# Reading a minibinder's interface with a YbjN domain, mutation by mutation

The starting design was a 64-residue minibinder that laid two helices against a YbjN domain-containing protein from Thermomonas sp. All structures and effects described here were computed, not measured by experiment.

Target sequence: MHVTRLAIAAFLALAAPCASAADPALEALLKAADIPFEVDDDGDYKVVYEWSKDKRSQLVYISGTPEELDGVKLYEIFSPAKVIDDATIDPALARRLLGDNAKYKFGAWELAGKNLYFGGKIPVGISAAHFETLVDVIAGTADDMEHELTPGKDDL

Starting binder: MSLDEINDEIFELTNQMWLVMLRIFALEEEGDPDNEEIIDSLNAEYEDLKEQLYEAFAEKRALQ

The two are predicted to dock like this:
Amino acid sequence: MHVTRLAIAAFLALAAPCASAADPALEALLKAADIPFEVDDDGDYKVVYEWSKDKRSQLVYISGTPEELDGVKLYEIFSPAKVIDDATIDPALARRLLGDNAKYKFGAWELAGKNLYFGGKIPVGISAAHFETLVDVIAGTADDMEHELTPGKDDL
Amino acid sequence: MSLDEINDEIFELTNQMWLVMLRIFALEEEGDPDNEEIIDSLNAEYEDLKEQLYEAFAEKRALQ
């Protein structure tokens, strides 16, 4: 039995394709994975996942400037879970996030300013099926944490 | 299964699935047609891990 969230990546990206692709390989991959997207002014890709049964949504960002490591380009993908003030981060939460990070081989919790993100890096050339699954994991992991930290709300 | 046990299972399945994907990626980058049978076996393992992972996610949401 295949257990799949009813997730609809339904978004405005269909309405406003970029006149020139910021990263043609990434756009081809997103299209092959059936992931609608929007390119922002900074050249980053924005995807909105929607779980219509739950009336939840989750933002996913993909950097338009892939990293390169020893000839391999890496997409950086991240999804926000919560806005946190660094001066007031709950020590129990911080300890948990650090402990969880030690367990992940794919992905990590990160603070970017006051934004808590779950992020991962995916090699260019990975199949569309694997790419879609990893984006699902990133979005789902961030959404689960958001739900745990702010029950009954979907602020991000 | 407790929430702690489900969380541990999700960590383990995600990590295993990721490592299988990396093995497939590395073999595909080699481009050796002799690797097709191994890649097919790894893809079957990936699909099994993905199914288990999505079931674990669903179980976790049911507890929350």

On binder helix 1, Trp18, Met21 and Phe25 covered a largely nonpolar target surface including Phe106, Pro123, Ile126 and Leu134, while Phe11 and Asn15 met the loop around target Lys103. On helix 2, Tyr46, Tyr54 and Arg61 reached target Thr133, Asp136 and Asp144, respectively. Each mutant was built on, and compared with, the best design so far: the incumbent.

## Polar side chains on both helices

Under p.Asn15Glu, interaction with the target was predicted to be strongly disfavoured. Binder Asn15 had hydrogen-bonded to the backbone of target Lys103 and Lys105. Glutamate lacks the amide's donor group, a plausible cause, although the mutant could not be placed reliably enough to tell.

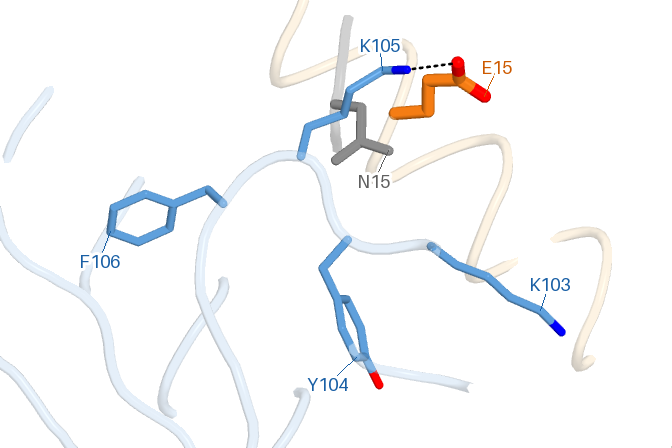
p.Asn15Glu beside target Lys103 to Phe106, with the old side chain gray, the new one orange and target residues blue. These views use one predicted model apiece and draw its polar contacts as dashes; the description keeps to bonds found in a majority of the models.

Due to p.Tyr46Phe, the modelled interaction was undermined. The ring still rested against target His130 and Thr133, but its hydrogen bond to Thr133 went with the hydroxyl. New contacts elsewhere on helix 2 apparently did not compensate.

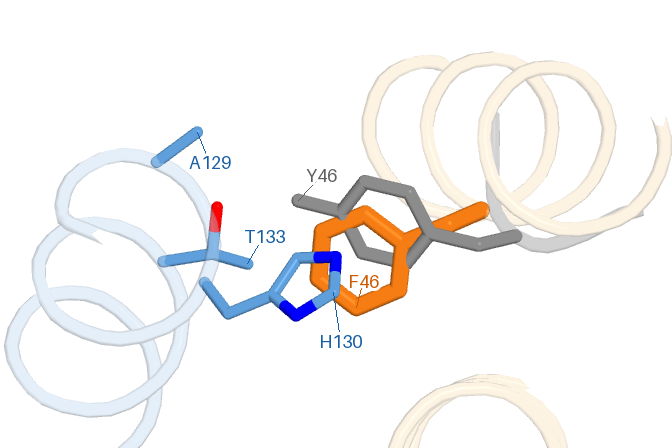
p.Tyr46Phe with target Ala129, His130 and Thr133.

The p.Asn7Arg mutant, set against the incumbent, was a stronger predicted binder. Asn7 on helix 1 had made no lasting contact, whereas arginine formed salt bridges with target Asp144 and Glu148. Reaching this acidic patch seemingly outweighed the nearby positive charge of target Arg96 and the loss of binder Asp8's bridge to target Lys103. The mutation was carried forward.

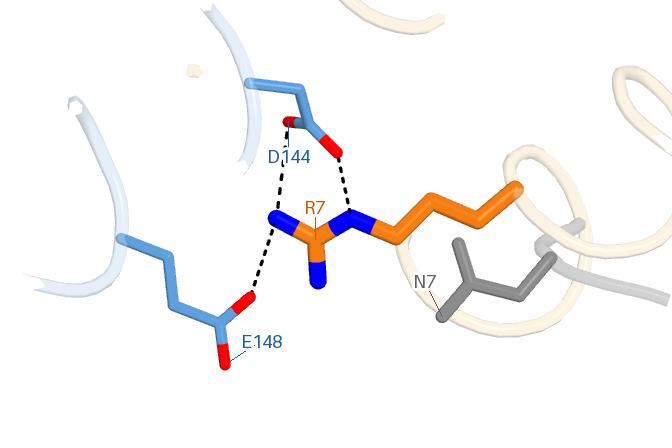
p.Asn7Arg with target Asp144 and Glu148.

Together, p.Leu19Glu and p.Tyr46Phe left the design a much weaker predicted binder. Position 19, without a stable contact in the incumbent, gained a salt bridge to target Lys105, but position 46 lost hydrogen bonds to target Thr133 and the Ala129 backbone. The missing hydroxyl probably contributed again; the glutamate's share could not be separated.

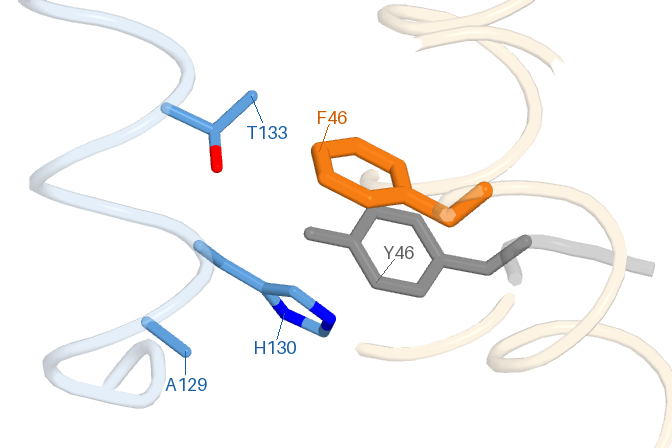
p.Tyr46Phe beside target Ala129, His130 and Thr133.

## Around the far end of helix 2

The pair p.Phe11Ile and p.Arg61Gln was predicted to strengthen binding. Isoleucine kept the phenylalanine's packing against target Lys103 and Tyr104. Binder Arg61 had only grazed target Trp51 and Asp54 in the incumbent, while Gln61 hydrogen-bonded through its backbone to target Lys53. Binder Asp8 also regained its bridge to target Lys103. Neither mutation could be credited alone, and both joined Arg7 in the new incumbent.

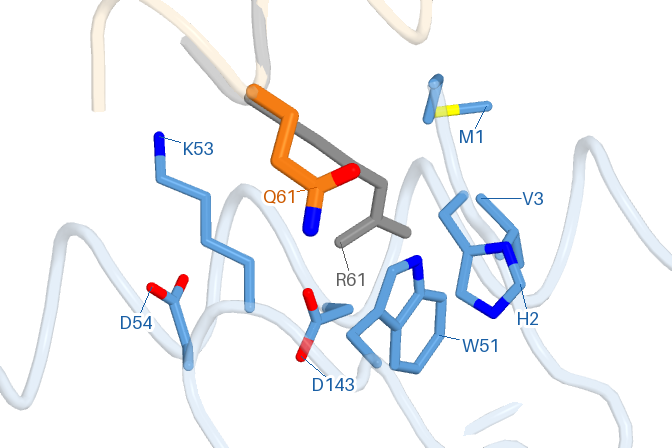
p.Arg61Gln among target residues including Trp51, Lys53, Asp54 and Asp143.

Under p.Phe57Arg, the computed interaction was disfavoured. Packing against target Val137 gave way to a salt bridge with target Asp136, and binder Arg7 lost its bridge to target Asp144. Charged groups pay to shed water, so the new pair may have been a poor trade for nonpolar contact.

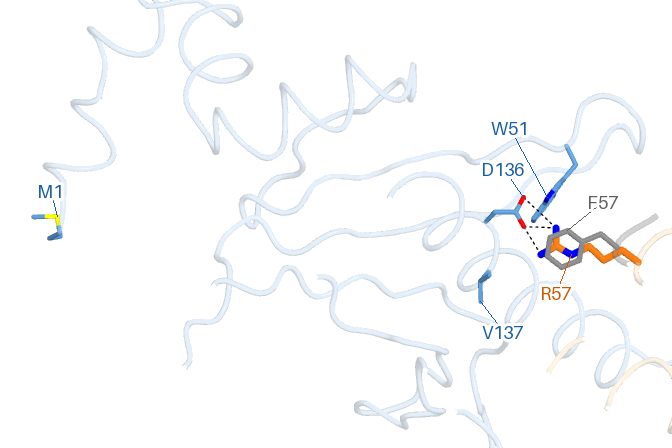
p.Phe57Arg with target Met1, Trp51, Asp136 and Val137.

Due to p.Phe57Arg combined with p.Gln61Arg, the predicted interaction was severely undermined. The arginines bridged to target Asp136 and Asp144, respectively, but binder Arg61 sat near the like charge of target Arg56. Binder Arg7 again lost target Asp144, suggesting that the added bridges came at the expense of existing contacts.

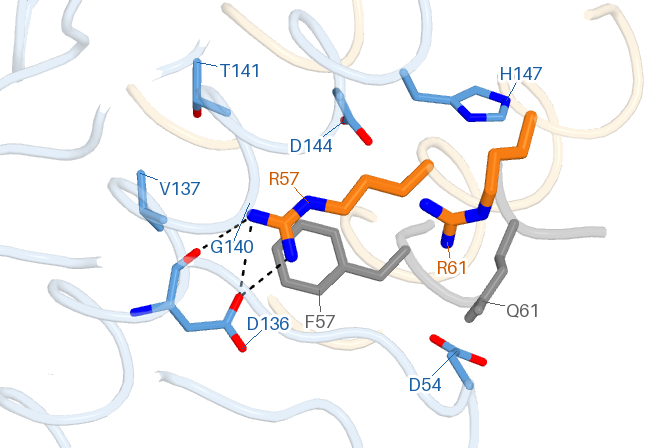
p.Phe57Arg and p.Gln61Arg near target Asp136, Val137, Gly140 and Asp144.

The mutant carrying p.Leu19Glu and p.Gln61Arg was a weaker predicted binder than the incumbent. Glu19 paired with target Lys105, and Arg61 with target Asp143 and Asp144, again close to target Arg56. Binder Arg7 lost its own bridge to Asp144, so the binder's arginines may have competed, though neither mutation was isolated.

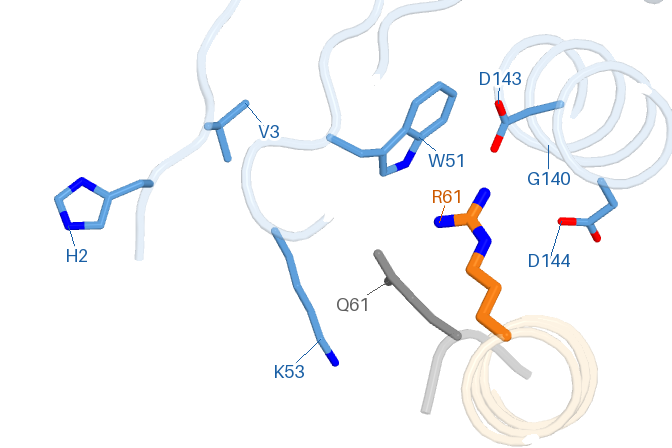
p.Gln61Arg near target Trp51, Lys53, Asp143 and Asp144.

## The middle of the interface and its flanks

The mutation p.Met21Phe left the design a far weaker binder in the prediction. Methionine had fitted against target His130, Thr133 and Leu134; the ring kept His130 but turned toward target Pro123 and Ile126. Binder Tyr46 lost its hydrogen bonds, suggesting that rigid bulk disturbed a region that accommodated a flexible chain.

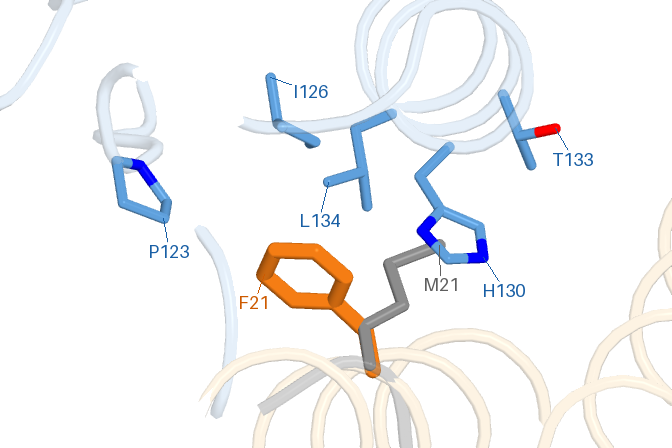
p.Met21Phe with target Pro123, Ile126, His130, Thr133 and Leu134.

The combination of p.Leu19Ile and p.Asp40Ala was predicted to leave binding about unchanged. Isoleucine lay against target Lys105 as leucine had, and binder position 40 had no regular partner before or after. The pair appeared tolerated but was not carried forward.

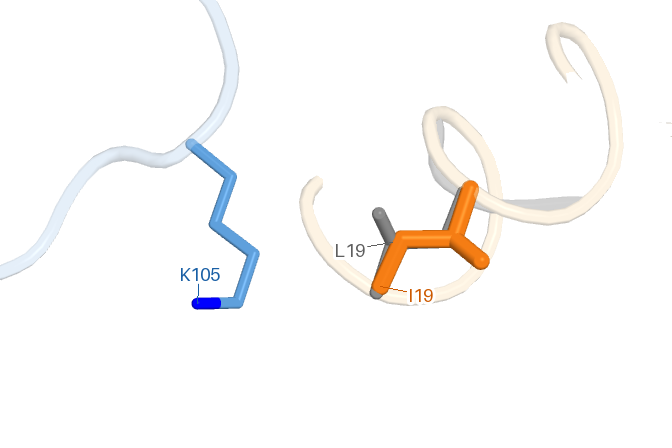
p.Leu19Ile beside target Lys105.

Under p.Ile24Glu with p.Tyr54Gly, the modelled interaction was heavily disfavoured. Glu24 hardly reached target His130, where isoleucine had packed, and Gly54 gave up both packing and a hydrogen bond with target Asp136. Glycine also tends to destabilize helices, but either mutation could have driven the decline.

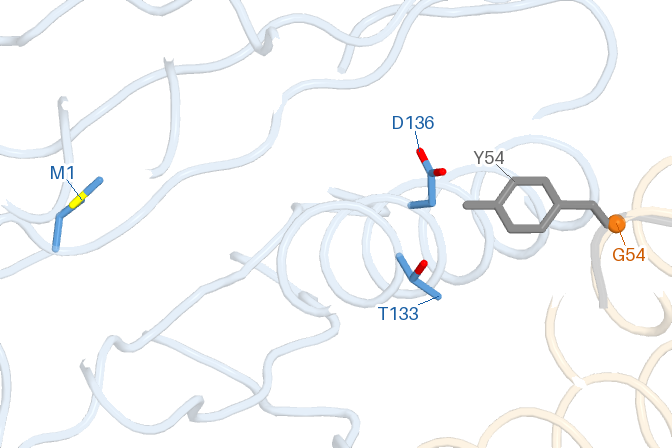
p.Tyr54Gly with target Met1, Thr133 and Asp136.

Due to p.Lys50Gln, the computed interaction was greatly undermined. Binder Lys50 had only brushed target Thr133, and the mutant yielded no trustworthy bound arrangement. The contacts did not explain so large an effect.

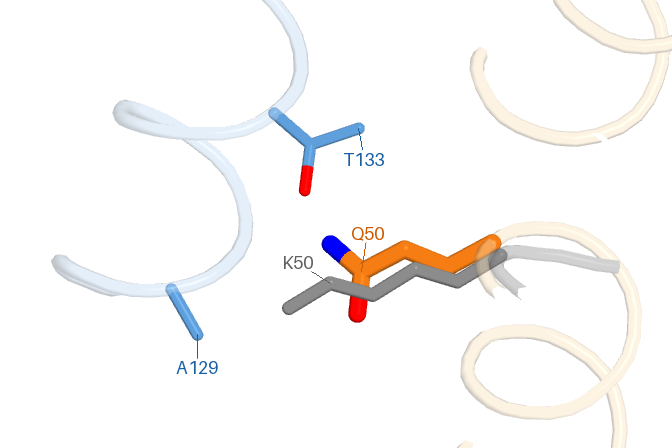
p.Lys50Gln, overlaid on the incumbent's pose, near target Ala129 and Thr133.

## Nonpolar packing across the two helices

Set against the incumbent, the mutant with p.Met17Ile and p.Phe57Arg was expected to bind more weakly. Branched Ile17 scarcely met target Thr133, against which methionine had rested, while Arg57 again exchanged target Val137 for Asp136. Since p.Phe57Arg had been unfavourable alone, the isoleucine's effect remained uncertain.

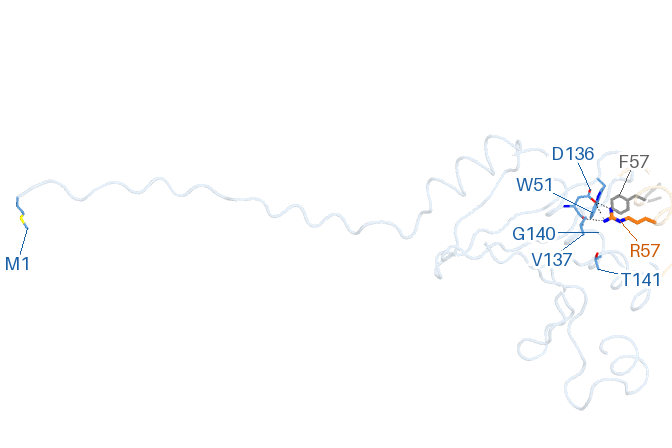
p.Phe57Arg among target residues including Asp136, Val137 and Gly140.

Introducing p.Phe25Ile and p.Phe57Ala left a much weaker predicted binder. Phe25 had spanned target Pro123, Gly125 and Ile126, of which isoleucine kept only Ile126, and Ala57 no longer reached target Val137. The binder shifted, and its Trp18 lost a hydrogen bond to the target Lys105 backbone. Shrinking both aromatics plausibly removed support for the original placement.

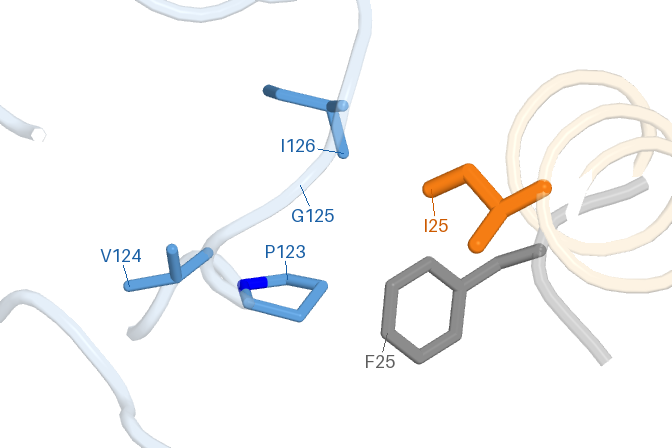
p.Phe25Ile with target Pro123, Val124, Gly125 and Ile126.

Combining p.Met21Phe with p.Phe57Arg was predicted to weaken binding sharply. Phe21 again left target Thr133 and reached Pro123 and Ile126, while Arg57 traded target Val137 for a bridge to Asp136. The binder moved, and its Phe25 lost target Gly125. Each mutation had been unfavourable alone, and pairing them brought no rescue.

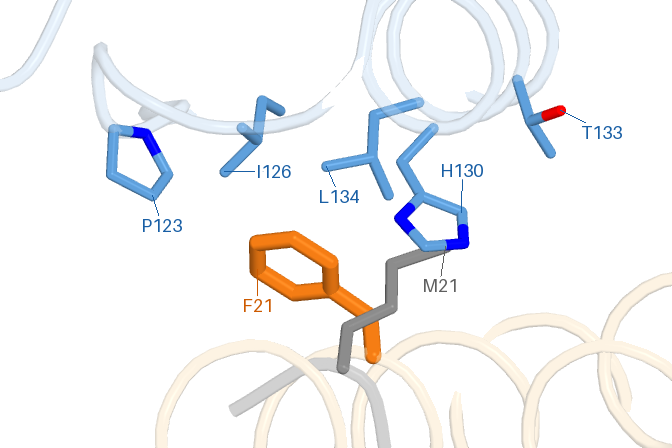
p.Met21Phe beside target Pro123, Ile126, His130, Thr133 and Leu134.

Under p.Phe57Leu, interaction was predicted to be disfavoured. Leucine failed to hold target Val137 or any other partner, and binder Tyr54 stopped packing against target Asp136. Hydrophobicity alone seemed insufficient here; the ring's reach or shape probably mattered.

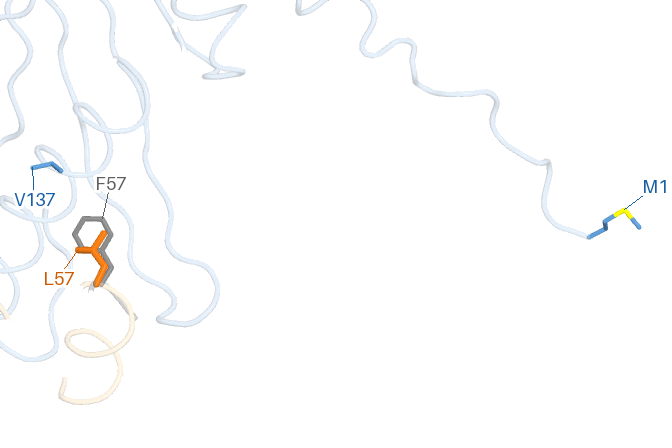
p.Phe57Leu with target Met1 and Val137.

Due to p.Met21Trp and p.Tyr54Phe, the modelled interaction was badly undermined. Trp21 gained hydrogen bonding to target His130 and packing on Pro123 and Ile126, but left Thr133. Phe54, lacking a hydroxyl, abandoned target Asp136 for Trp51. The binder was displaced, and its Trp18 lost the bond to the target backbone. Crowding at position 21 would fit the phenylalanine results, though both mutations may have contributed.

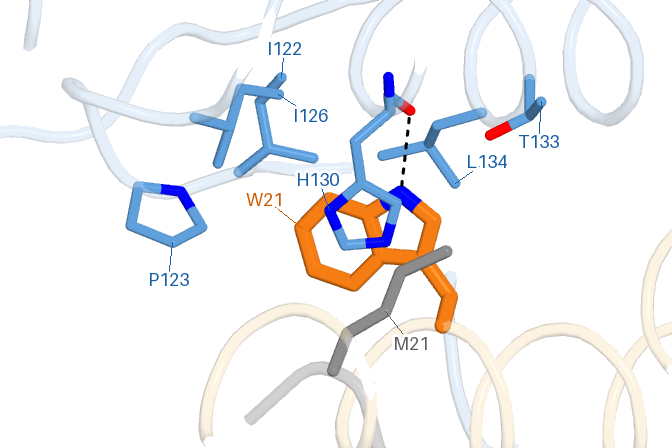
p.Met21Trp near target Pro123, Ile126, His130, Thr133 and Leu134.

## The whole interface

The best design overall carried p.Asn7Arg, p.Phe11Ile and p.Arg61Gln. It was predicted to bind better than the start, with a confidently modelled interface.

Its sequence: MSLDEIRDEIIELTNQMWLVMLRIFALEEEGDPDNEEIIDSLNAEYEDLKEQLYEAFAEKQALQ

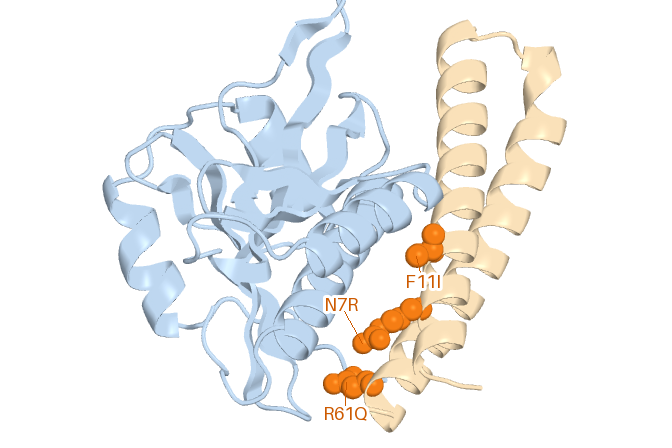
The whole final complex, with the target pale blue, the binder pale orange and the side chains changed by p.Asn7Arg, p.Phe11Ile and p.Arg61Gln as orange spheres.

The predictions favoured a binder with closely fitted nonpolar side chains: flexible Met21 against target His130, Thr133 and Leu134, and aromatic Phe57 on target Val137. Binder Trp18 and Phe25 completed that surface, although the former was never mutated and the latter never alone. Among polar groups, they favoured an amide at binder position 15 for the target loop's backbone, a tyrosine at 46 for target Thr133, and an arginine at 7 for target Asp144 and Glu148. Binder Tyr54, facing target Asp136, and the Ile11 and Gln61 pair were supported only by double mutants, while Lys50 was preferred to glutamine for unclear reasons.

The predictions argued against rings at binder position 21, replacing the ring at 57, and stripping hydrogen-bond donors from 15 or 46. They also gave little reason to add salt bridges that cost existing packing or Arg7's hold on the target's acidic patch.